# Mutating a nanobody against a VapC-family ribonuclease

The target was a VapC toxin family PIN domain ribonuclease from unclassified Nitrospirota, possibly one domain of a longer protein.

Target sequence: MKNKRILVDTSAWVLSFKSSGHDKIKSFLKEAIDLNQIVITPFIILELLQGCKTEKEFDVLKTRLDSLESFTIEEMSWEEICGFGFSLRRKGLTIPTMDILIAFLAIEKDLTLLHHDHHFRLIAKHSKLNAMDYMS

Starting nanobody (VHH): QVQLQESGGGLVQAGGSLRLSCAASGNIDSISSYGWYRQAPGKEREFVAGIGDDGGNPADSVKGRFTISRDNAKNTVYLQMNSLKPEDTAVYYCAALDLRSLESYWGQGTQVTVSS

Every structure and binding outcome here came from a prediction model, and none was measured. Residues are numbered sequentially along each chain, without an antibody numbering scheme.

The site on the target combined a helical face (Lys24, Phe28, Glu31, Ala32, Asp34, Leu35), strand residues (Ile6, Thr112, Leu114, Met132) and loop residues (Asn3, Arg5, Gln37, Tyr134). The nanobody's CDR3 lay against the helix and strands, its framework met Glu31, Asp34 and Leu35, and CDR1 and CDR2 reached the loops. Each variant was compared with the baseline, the best design up to that point. Mutations always refer to the binder.

## 1. G35P

We looked at G35P in CDR1, and the predicted call was much weaker binding. The binder's Gly35 had only grazed the target's Leu35, and with proline the model could not place the nanobody reliably. Proline adds bulk, restricts the backbone and removes an amide hydrogen, any of which may have disturbed this position.

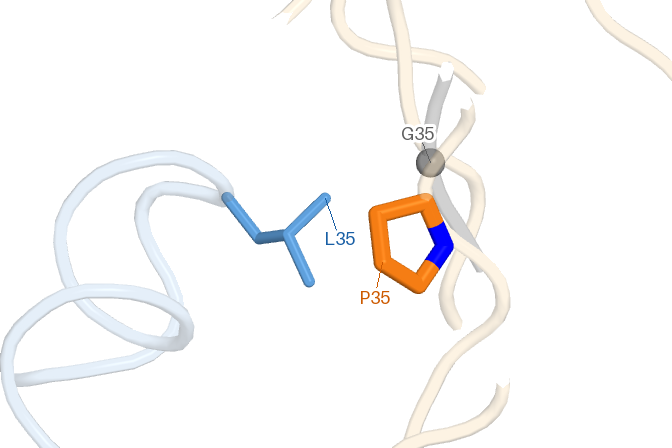
G35P near target Leu35, with the old side chain in gray, the new one in orange and target residues in blue. Here and below, any dashes link polar atoms that lie close in one sampled model; the text goes by what most predictions agree on, which may be fewer bonds.

## 2. S33Y and L102T

After S33Y in CDR1 and L102T in CDR3, the binder likely bound far more loosely. Ser33 had rested on the target's Gln37, and Leu102 on its Lys24, Phe28, Leu114 and Tyr134. No dependable complex emerged for the variant. Tyrosine may have crowded the first spot, or threonine may have been too short for the second, but the pair could not be separated.

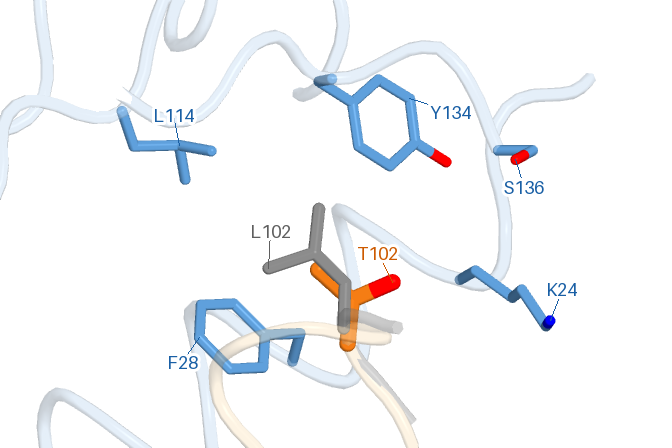
L102T with target Lys24, Phe28, Leu114, Tyr134 and Ser136.

## 3. L97F

The takeaway for L97F in CDR3 was that predicted binding deteriorated sharply. Leu97 had nestled against the target's helix at Phe28, Glu31, Ala32 and Leu35, whereas the phenylalanine variant had no trustworthy placement. Both side chains are hydrophobic, so shape was the likelier problem: a large, flat ring may not fit where branched leucine did.

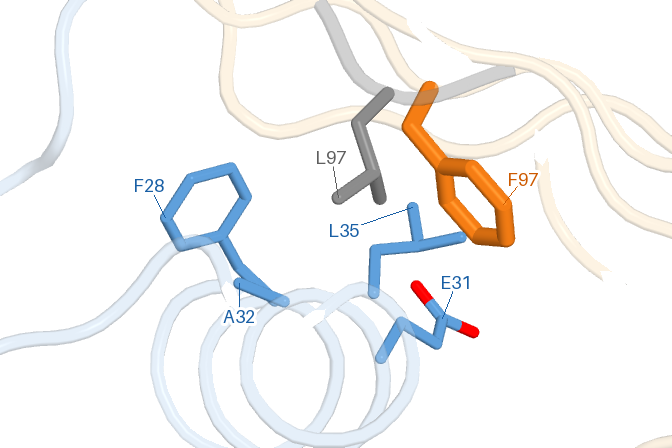
L97F with target Phe28, Glu31, Ala32 and Leu35.

## 4. S104Q

Our model estimated that S104Q in CDR3 greatly diminished binding. Ser104 had made a hydrogen bond to the target's Glu31, and with glutamine the binding mode became uncertain. Glutamine can also donate hydrogen bonds, but its longer side chain may have overshot a partner that suited serine's reach.

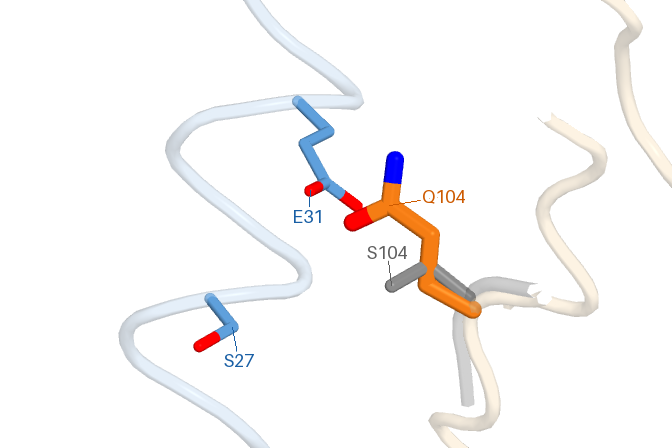
S104Q, laid onto the earlier design's pose, with target Ser27 and Glu31.

## 5. G35N

For G35N in CDR1, the predicted call was a large loss of binding. Glycine's faint contact with the target's Leu35 gave way to a complex the model could not settle. Asparagine lacks proline's backbone restrictions, so a shortage of room now seemed a better shared explanation.

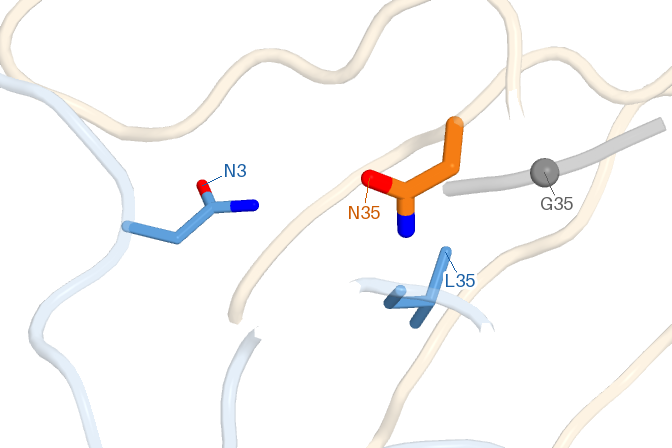
G35N with target Asn3 and Leu35.

## 6. G35S

With G35S in CDR1, the binder likely bound much more loosely. Even a small serine, in place of the glycine that brushed the target's Leu35, left no reliable arrangement. Together, the variants here suggested a need for glycine's minimal size or its backbone freedom, although the contacts could not show which.

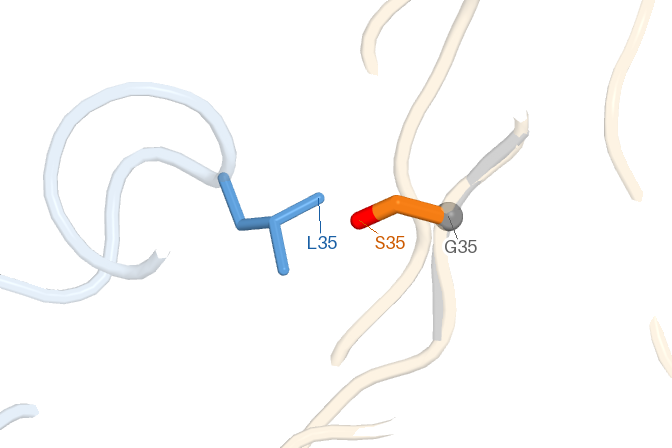
G35S, laid onto the earlier design's pose, with target Leu35.

## 7. S33A

The takeaway for S33A in CDR1 was that predicted binding improved greatly. Serine had packed against the target's Gln37, and alanine kept that contact while adding Leu35. The binder's Leu97 also reached Gln37. Removing the hydroxyl plausibly let a small nonpolar side chain settle against the leucine without burying a polar group. S33A entered the baseline.

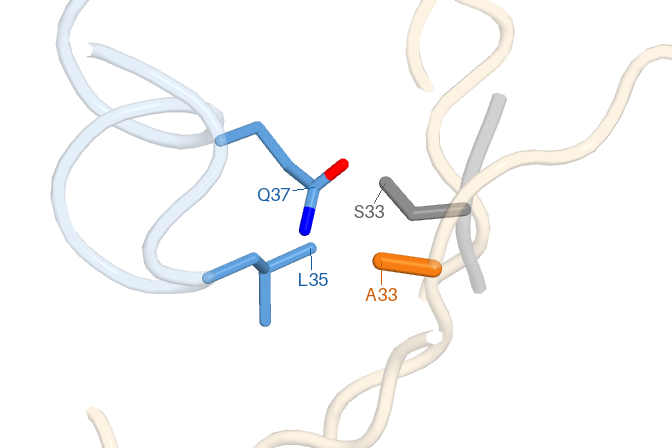
S33A with target Leu35 and Gln37.

## 8. S32V

Our model estimated that S32V in CDR1 boosted binding. Ser32 had leaned on the target's Asn3 and hydrogen-bonded to Gln37, and valine kept only the Asn3 contact. Elsewhere, the binder's Asp53 regained its packing on Asn3, and Leu99 on Thr112 and Met132, all contacts seen in the starting design. Better seating of the whole nanobody may have outweighed the lost hydrogen bond. S32V was carried forward.

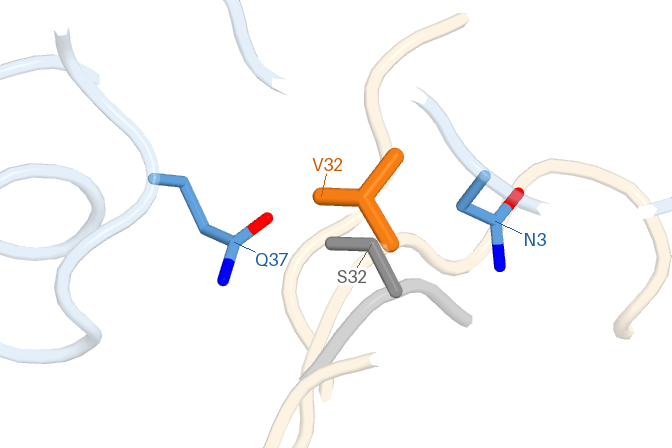
S32V with target Asn3 and Gln37.

## 9. D54S and S101D

We looked at D54S in CDR2 together with S101D in CDR3, and the predicted call was reduced binding. Asp54 had formed a salt bridge with the target's Arg5, which serine hardly reached. Position 101 kept its backbone hydrogen bond to the target's Lys24, but Leu99 lost the target's Ile6, and Leu102 lost Leu114. The broken charge pair was a plausible cause, though neither mutation was tested alone. The baseline stayed.

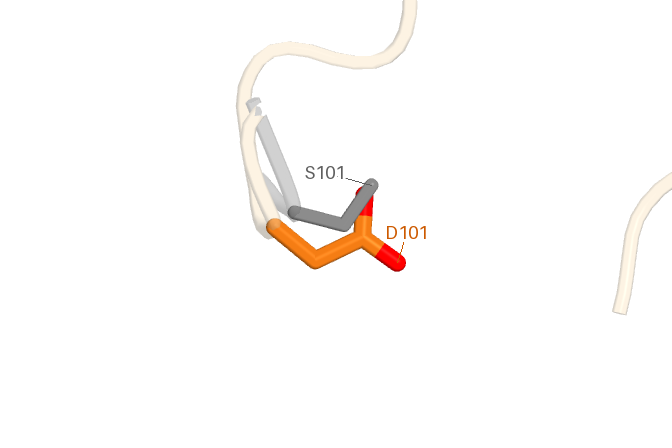
S101D, with no target residue close enough to be drawn.

## 10. R100Q

After R100Q in CDR3, the binder likely bound about as before. Arginine and glutamine both only skimmed the target's Met132, so the positive charge seemed to contribute little. Packing of the binder's Leu97 on Glu31 and of its Glu103 on Lys24 dropped out without an evident cost. The mutation was not kept.

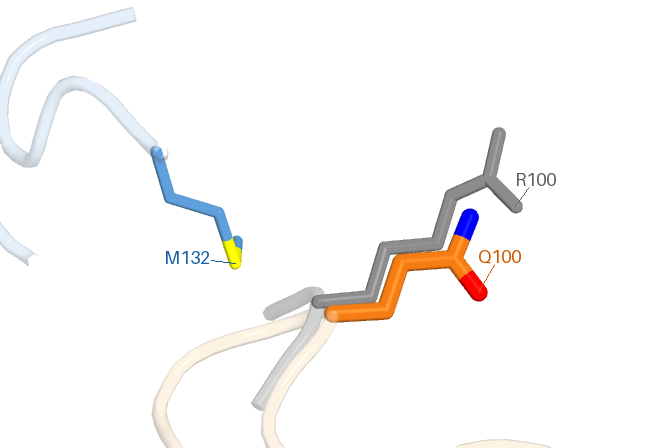
R100Q with target Met132.

## 11. L102R and E103K

The takeaway for L102R with E103K, both in CDR3, was that predicted binding improved. Leu102 had contacted the target's Lys24, Phe28, Leu114 and Tyr134. Arginine kept Phe28 and Tyr134, traded the others for Met132, and hydrogen-bonded to the backbone of Asp133 and Ser136. Its long carbon chain could apparently serve the hydrophobic patch while its tip engaged the target's C-terminal end.

Glu103 had rested on the target's Lys24, while Lys103 only brushed Phe28. The binder's Val32 also gained packing on Gln37. The arginine contacts offered an appealing explanation, but no variant isolated them. Both mutations joined the baseline.

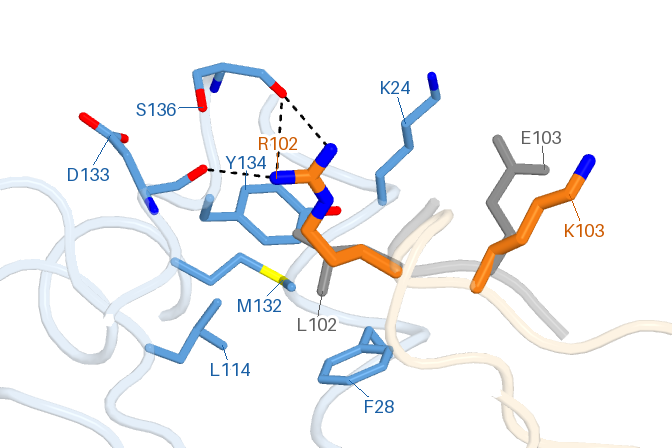
L102R and E103K with target Lys24, Phe28, Leu114, Met132, Asp133, Tyr134 and Ser136.

## 12. L99R

Our model estimated that L99R in CDR3 diminished binding severely. Leu99 had sat against the target's strand residues Ile6, Thr112 and Met132. Arginine retained Thr112 and Met132 but lost Ile6, and gained no hydrogen bond or salt bridge. This largely nonpolar patch probably offered nothing to compensate for a partly buried charge.

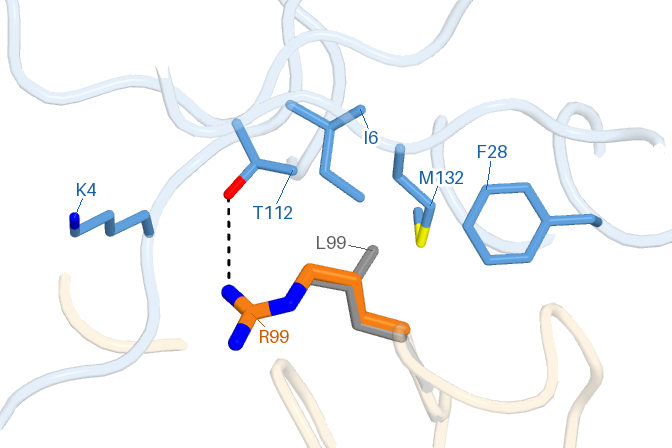
L99R with target Lys4, Ile6, Phe28, Thr112 and Met132.

## 13. G50V

For G50V in CDR2, the predicted call was much weaker binding. Gly50 had made only glancing contact with the target's Leu35, whereas valine packed against it. That added hydrophobic contact did not explain the loss. The branched side chain may have crowded the interface or strained the binder's own structure.

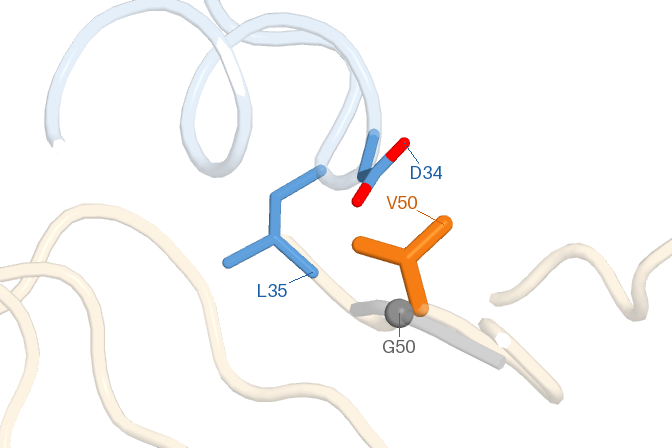
G50V with target Asp34 and Leu35.

## 14. L97T and R102H

After L97T and R102H, both in CDR3, the binder likely bound far more loosely. Leu97 had covered the target's Phe28, Glu31, Ala32, Leu35 and Gln37, while Arg102 had combined packing with hydrogen bonds to the target's backbone. The variant could not be positioned with confidence. Threonine is smaller and more polar than leucine, and histidine lacks arginine's reach, so either or both may have been responsible.

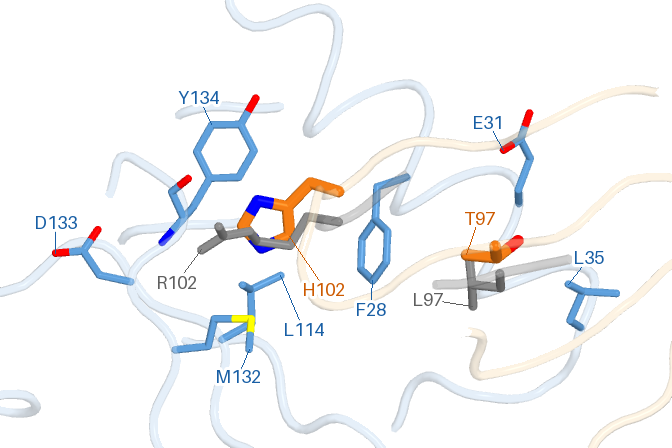
L97T and R102H with target Phe28, Glu31, Leu35, Leu114, Met132, Asp133 and Tyr134.

## 15. S101R

The takeaway for S101R in CDR3 was that predicted binding held roughly steady. Ser101 had no persistent contact with the target in this baseline, and neither did arginine. The side chain probably faced solvent, where extra length and charge mattered little. The baseline was unchanged.

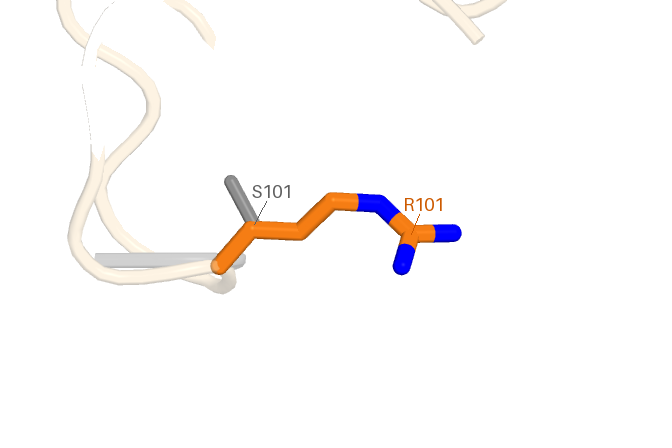
S101R, with no target residue near enough to be drawn.

## 16. G52T and D53G

Our model estimated that G52T with D53G, both in CDR2, diminished binding. Gly52 had grazed the target's Gln37, and threonine made similarly faint contacts with Met1, Asn3, Leu35 and Gln37. Asp53 had packed on the target's Asn3 and hydrogen-bonded to its backbone, while glycine merely brushed Met1 and Asn3.

The binder's Tyr34 and Arg70 picked up the target's Met1, and its Asp54 gained a hydrogen bond to Asn3 but lost the salt bridge to Arg5. The loop seemed to have traded well-matched polar contacts for less useful ones, though neither mutation could be singled out. The pair was not kept.

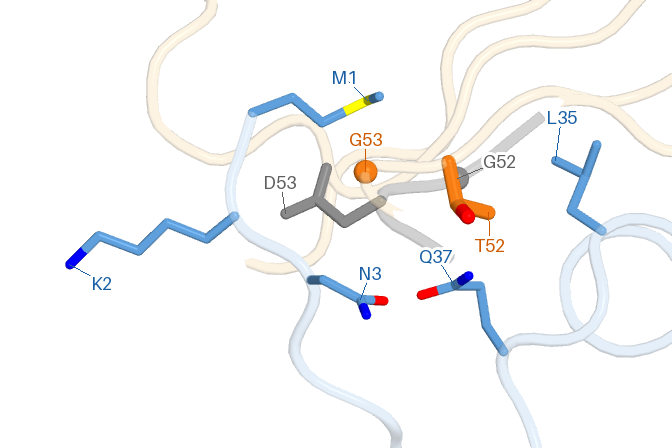
G52T and D53G with target Met1, Lys2, Asn3, Leu35 and Gln37.

## The best design

The best design was variant 11, carrying S32V, S33A, L102R and E103K. It was predicted to bind far better than the starting nanobody, and its interface was modelled with confidence.

Final sequence: QVQLQESGGGLVQAGGSLRLSCAASGNIDSIVAYGWYRQAPGKEREFVAGIGDDGGNPADSVKGRFTISRDNAKNTVYLQMNSLKPEDTAVYYCAALDLRSRKSYWGQGTQVTVSS

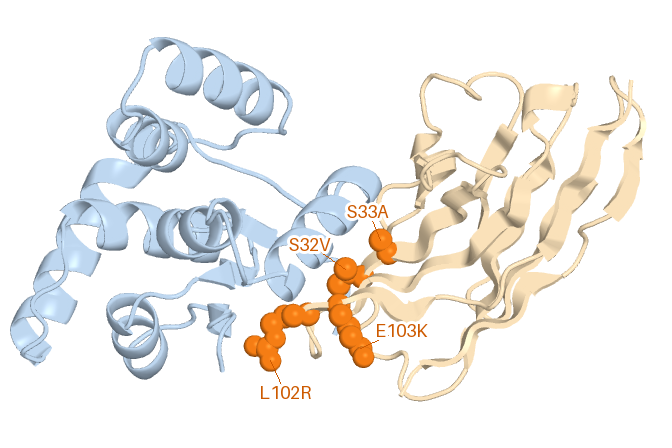
The final complex, with the target in pale blue, the binder in pale orange and side chains that differ from the start as orange spheres.

## What this target wants

The predictions favored a hydrophobic CDR3 core of well-matched shape: Leu97 on the target's helix around Phe28 and Leu35, and Leu99 on its Ile6, Thr112 and Met132. They disfavored phenylalanine at 97 and arginine at 99. Arg102, introduced alongside Lys103, supplied a long side chain that packed on the target's Phe28, Met132 and Tyr134 and bonded to its C-terminal backbone. Variants with shorter polar residues at 102 fared poorly, though each carried another mutation.

In CDR1, the predictions favored small nonpolar side chains, with Ala33 against the target's Leu35 and Gln37, and Val32 against Gln37. The binder's Gly35 and Gly50, both near the target's Leu35, were best left as glycine, since every replacement tried was predicted to be much worse.

The favored polar contacts ran from the binder's Ser104 to Glu31, Asp53 to Asn3, and Asp54 to Arg5. Lengthening Ser104 to glutamine was disfavored, as were both double mutants that lost the Arg5 salt bridge. Framework Tyr37 and Phe47 on the target's Asp34, and Trp106 on its Glu31, completed the interface but were never varied. Positions 100 and 101 tolerated glutamine and arginine respectively, with no predicted gain.